# Fitting a helical minibinder to a Uma2 family endonuclease

How do you cover a patch of greasy side chains when charged groups and exposed backbone lie right beside it? That is the problem at this site on a Uma2 family endonuclease from an unclassified Streptomyces, where strands and loops mix valines and aromatic rings with acidic residues.

Target sequence: MPASNAERSGPLEHQQFAVRMRNALEADARRATRDELQVEVETNVFFKPDKSSFLTPDFLVRRGLPGADAFADDTVLVGEVVSGPHNHRLDRRMYRYAEAGVPWYWQVELDPNKAWDVTAVRAYELFTVDQSGHTVKPLRPTAYVRVGEWEPGDLGIEFPEPFAMSVSWEDLAF

Starting binder, 66 residues: HLKLSEEEREYYKSIIVEYIIIVHKYNPARGRFFFNSLKHIDEMTAEELVLLYLFALSRAEQSLAQ

The structures and binding effects described here all come from computation, with nothing measured. Each design is compared with the template, meaning the best binder up to that point.

## Design 1: R59E

Here R59E is predicted to keep binding steady. In the binder's third helix, Arg59 forms a salt bridge with target Glu125, and the swap puts two negative charges close together instead. The contacts don't explain why this costs so little. The template keeps Arg59.

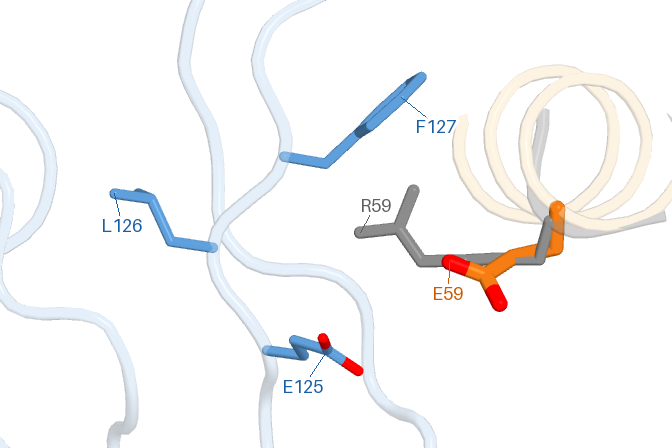
R59E beside target Glu125 and Phe127, with the old side chain gray, the new one orange and target residues blue. In every panel, a dashed line is a polar contact in that particular model; some don't hold up in repeat predictions, and the text doesn't count them.

## Design 2: F33L/L55L

The change is F33L/L55L, and the predicted hold on the target is tighter. On the binder's second helix, Leu33 meets the same target residues as phenylalanine did: Val147, Trp150, Phe159 and Pro160. On the third, Leu55 keeps target Glu125, Phe127 and Val145 but loses Val147, while binder Leu51 leaves target Phe127.

Leucine may fit this surface more easily than a rigid ring, though neither swap can be credited alone. Both enter the template.

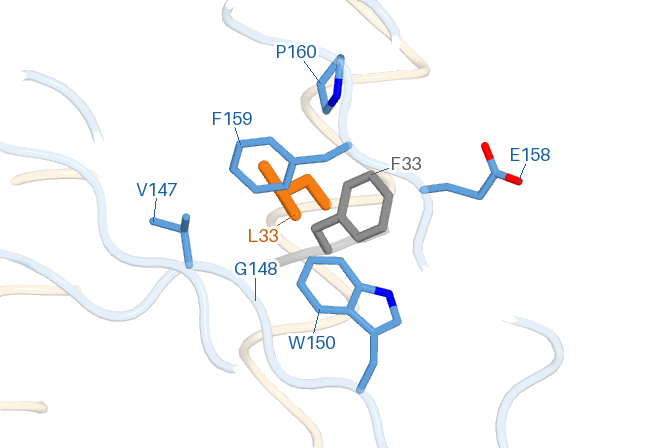
F33L among target Val147, Trp150, Phe159 and Pro160.

## Design 3: M44Q/L54Q

M44Q/L54Q is predicted to weaken binding greatly. In the template, loop residue Met44 only grazes target Arg146, while Leu54 in the third helix rests on target Phe127. The variant cannot be placed reliably on the target. Putting a polar amide against that ring is a plausible cause, but the swaps aren't tested separately. Neither is kept.

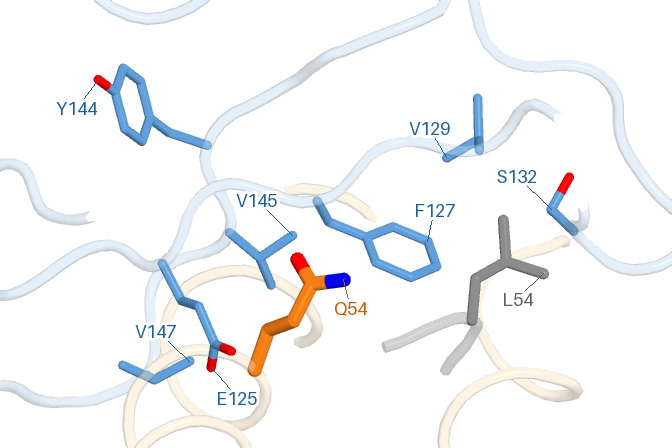
L54Q near target Phe127 and Val129, with the variant laid onto the template's pose.

## Design 4: V17K

For the V17K variant, the modelled interface binds no differently. Position 17 sits in the binder's first helix, where neither side chain makes lasting contact with the target, which probably explains the indifference. Binder Leu51 picks up target Pro138, but the template stays as it is.

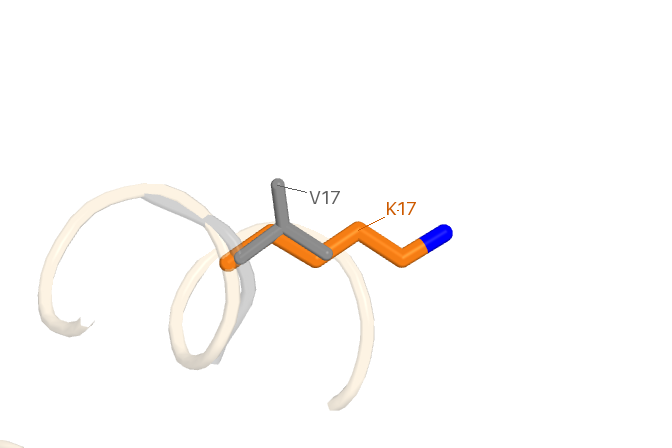
V17K, with no target residue near enough to draw.

## Design 5: Y12E/L51F

The computed call for Y12E/L51F is a loss of binding. In the binder's first helix, Glu12 gives up tyrosine's faint touch on target Val136. In the third, Phe51 keeps target Ala143 and Val145 and adds Val129 and Pro138. Touching more residues doesn't guarantee a better fit, and the contacts don't reveal which swap hurts. Both are dropped.

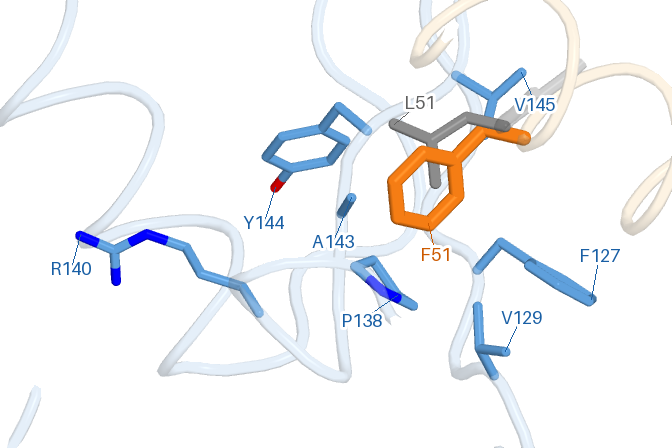
L51F beside target Val129, Pro138, Ala143 and Val145.

## Design 6: L33F/L52V

Taken as a pair, L33F/L52V appears in the prediction to disfavor binding strongly. Restoring the ring at binder position 33 loses target Trp150, while Val52 in the third helix touches target Val145 as leucine did. Binder Leu55 also loses target Glu125, and gains elsewhere, including a salt bridge from binder Arg30 to target Glu161, don't compensate.

This fits a preference for leucine at 33, but valine is a poorer helix former and may share the blame. The template is unchanged.

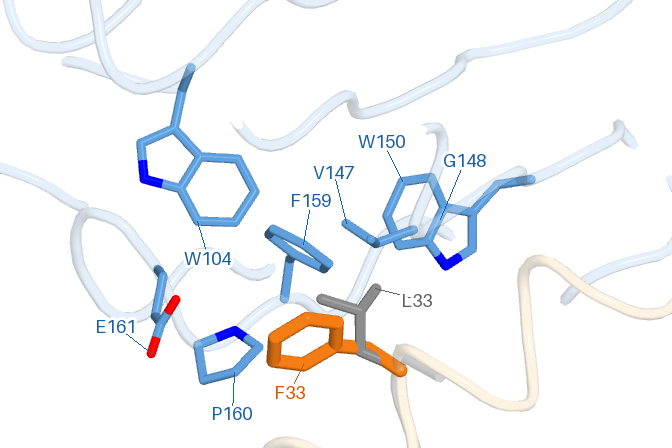
L33F near target Val147, Trp150, Phe159 and Pro160.

## Design 7: H40Y

Here H40Y leaves predicted binding about level. Binder loop residue His40 lies against target Glu149 and hydrogen-bonds to Glu151. Tyrosine keeps the Glu149 contact but bonds to the target backbone at Arg146 and Gly148, while binder Ser37 loses target Val147. It looks like an even trade, and His40 stays.

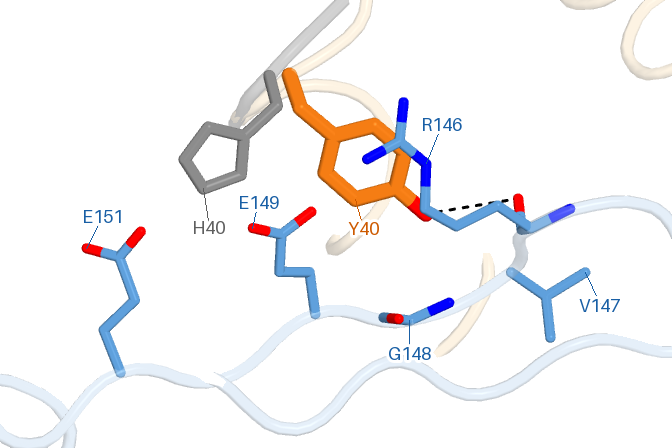
H40Y alongside target Arg146, Gly148, Glu149 and Glu151.

## Design 8: H40R

With H40R, the computed hold on the target is neither tighter nor looser. Arginine replaces histidine's contacts with salt bridges to target Glu149 and Glu151, plus a backbone hydrogen bond with target Arg146. The charges match, but pulling them out of water may cancel the benefit. The swap isn't kept.

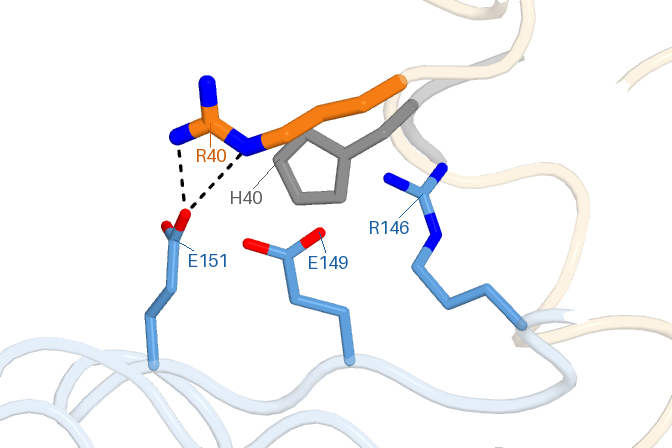
H40R with target Arg146, Glu149 and Glu151.

## Design 9: L33E

L33E is predicted to weaken binding severely. Binder Leu33 sits among target Val147, Trp150, Phe159 and Pro160, and with glutamate there, no dependable bound arrangement emerges. This single swap isolates the position, and the likely reason is the cost of burying a charge among nonpolar groups. Leu33 remains.

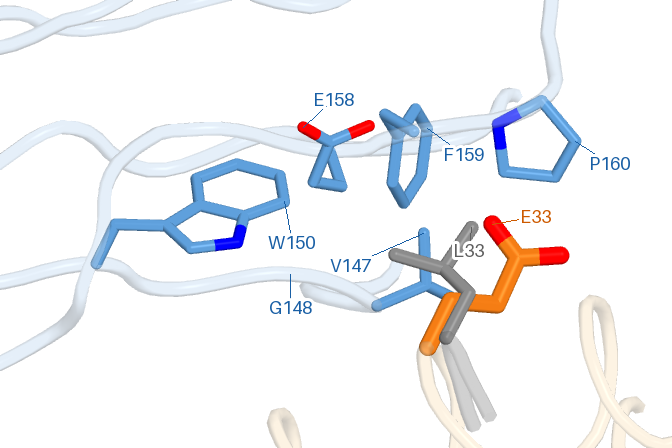
L33E with target Val147, Trp150, Phe159 and Pro160.

## Design 10: L2M

The L2M variant is expected to bind much like the template. In the loop at the binder's N-terminus, Leu2 just brushes target Val136, and the longer methionine settles against it. Extra contact from a potentially mobile chain end may be worth little. The template keeps leucine.

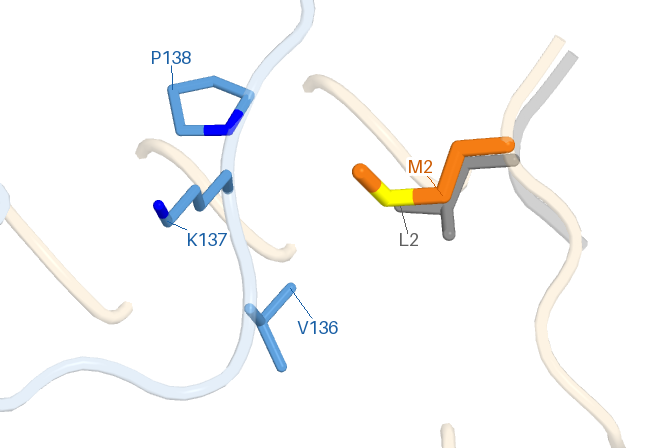
L2M near target Val136, Lys137 and Pro138.

## Design 11: F34Y

The predicted binding call for F34Y is a gain. Phe34, on the binder's second helix, hardly reaches target Val147. Tyrosine lies against that valine and hydrogen-bonds to target Glu125, so a ring tipped with a hydroxyl seems to suit this border between greasy and acidic surface.

Binder Arg30 also gains contact with target Trp104 and a salt bridge to Glu161, which may contribute. Tyr34 joins the template.

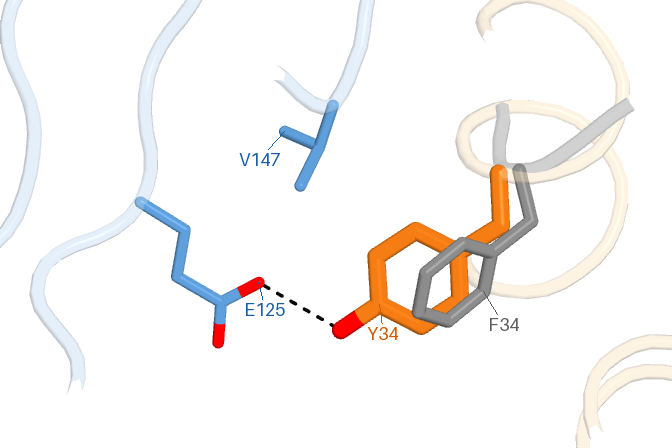
F34Y with target Glu125 and Val147.

## Design 12: M44R

Taken on its own, M44R appears to favor binding in the model. Where methionine only skims target Arg146, binder Arg44 lies against it and hydrogen-bonds to its backbone. These contacts presumably outweigh the repulsion between two nearby positive charges.

Binder Lys39 and His40 also gain polar contacts with target Glu151, while binder Glu48 loses its salt bridge to target Arg146, so the effect may be spread across the loop. Arg44 is carried forward.

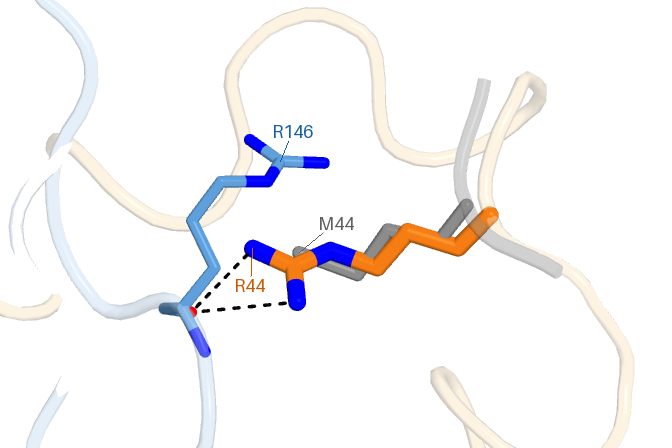
M44R next to target Arg146.

## Design 13: R30N/S37R

Here R30N/S37R lowers predicted binding. Both positions are on the binder's second helix. Asn30 gives up arginine's contact with target Trp104 and its salt bridges to Glu125 and Glu161. Arg37 still touches target Val147 but lacks serine's backbone-to-backbone hydrogen bond with it.

Binder Leu33 also loses target Val147 and Trp150, and binder Tyr34 loses its bond to target Glu125. Either swap could be unsettling the helix's fit, and neither is kept.

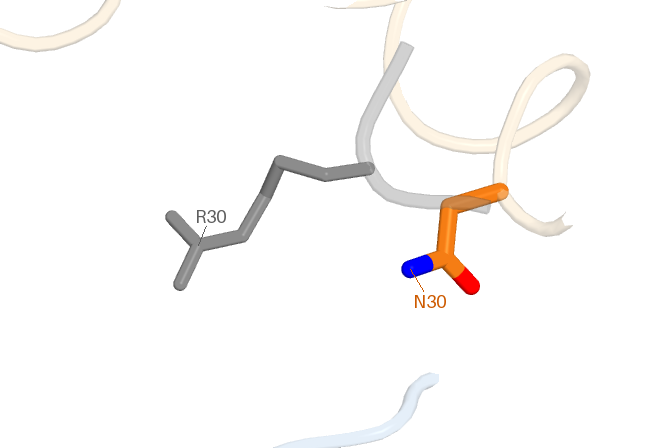
R30N, with the old binder laid onto the new pose and no target residue near enough to draw.

## Design 14: L51R

The change is L51R, and the predicted hold is about the same. Binder Leu51 now rests on target Pro138. Arginine preserves that contact, adds target Ala143 and hydrogen-bonds to the backbone of target Arg140. Its hydrocarbon stem probably stands in for leucine while the tip finds a polar partner. The template retains Leu51.

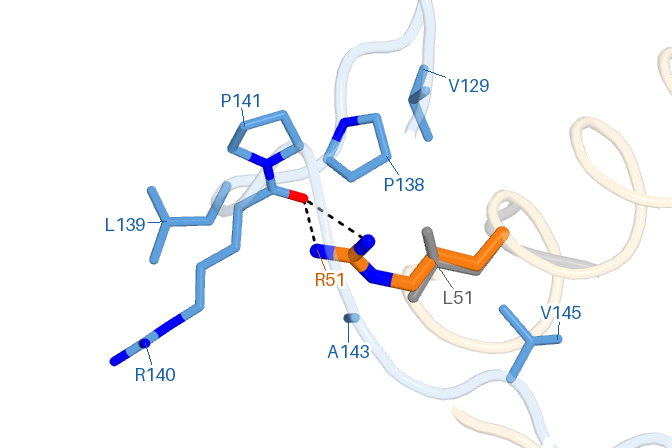
L51R near target Pro138, Arg140 and Ala143.

## Design 15: N36R

N36R is predicted to leave binding essentially unchanged. On the binder's second helix, both side chains touch target Gly148 and bond to the backbone of Glu149. Arginine adds target Trp150 and a salt bridge to Asp154, but binder Lys39 loses its own bond to the target's Glu149 backbone, perhaps offsetting the gain. Asn36 stays.

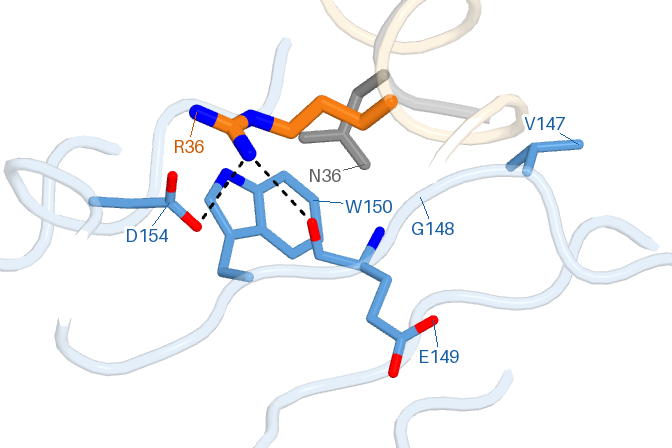
N36R beside target Gly148, Glu149, Trp150 and Asp154.

## Design 16: Y34V/L55V

For the Y34V/L55V variant, the modelled interface binds far worse. Binder Val34 loses tyrosine's hold on target Glu125 and Val147. Binder Val55 keeps target Phe127 and Val145 but no longer reaches Glu125, and binder Arg30 lets go of target Glu125 and Trp104. Valine may be too short or too awkward in these helices, though the blame can't be divided. Both swaps are discarded.

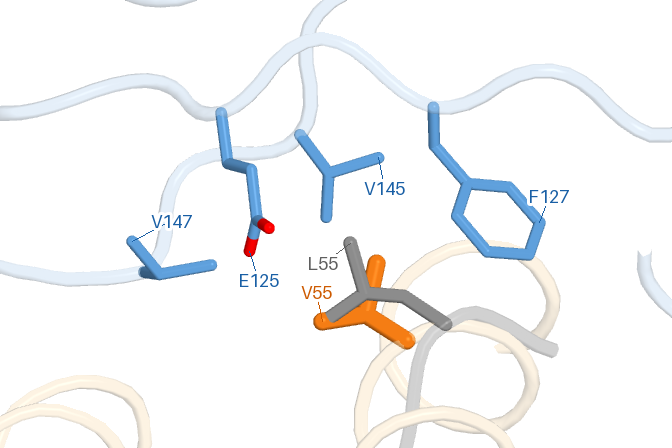
L55V with target Glu125, Phe127, Val145 and Val147.

## What this target wants from a binder

The best overall is design 12, which carries F33L/F34Y/M44R/F55L and is predicted to bind far better than the starting binder.

Final sequence: HLKLSEEEREYYKSIIVEYIIIVHKYNPARGRLYFNSLKHIDERTAEELVLLYLLALSRAEQSLAQ

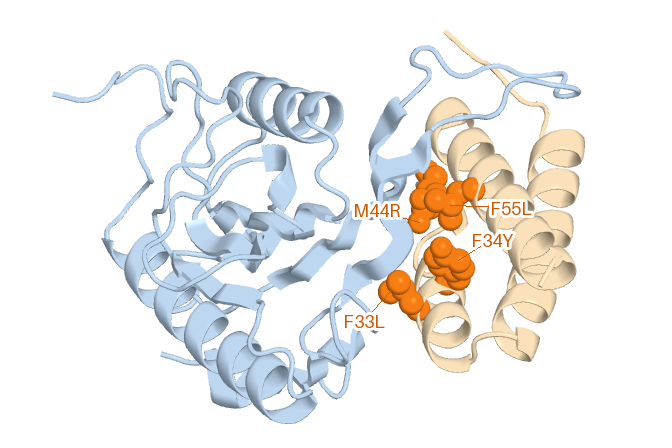
The final complex, with the target pale blue, the binder pale orange and side chains that differ from the start as orange spheres.

The predictions favor a nonpolar core spread over two binder helices. Leu33 covers the target's Val147, Trp150, Phe159 and Pro160, while binder Leu54 and Leu55 cover target Phe127. As a pair, leucines at 33 and 55 fare better than phenylalanines.

Around that core, they favor side chains that combine packing with a polar bond: binder Tyr34 reaching target Glu125, and binder Arg44 reaching the backbone of target Arg146. Binder Arg30 and Ser37 also look worth keeping, although they are only tested together.

The clearest thing to avoid is a negative charge at binder position 33. Glutamines at 44 and 54, valines at 34 and 55, and Phe33 with Val52 are also strongly disfavored as pairs. Binder positions 2, 17, 36, 40, 51 and 59 tolerate the single swaps tried, but added salt bridges at 36 or 40 bring no predicted gain in binding.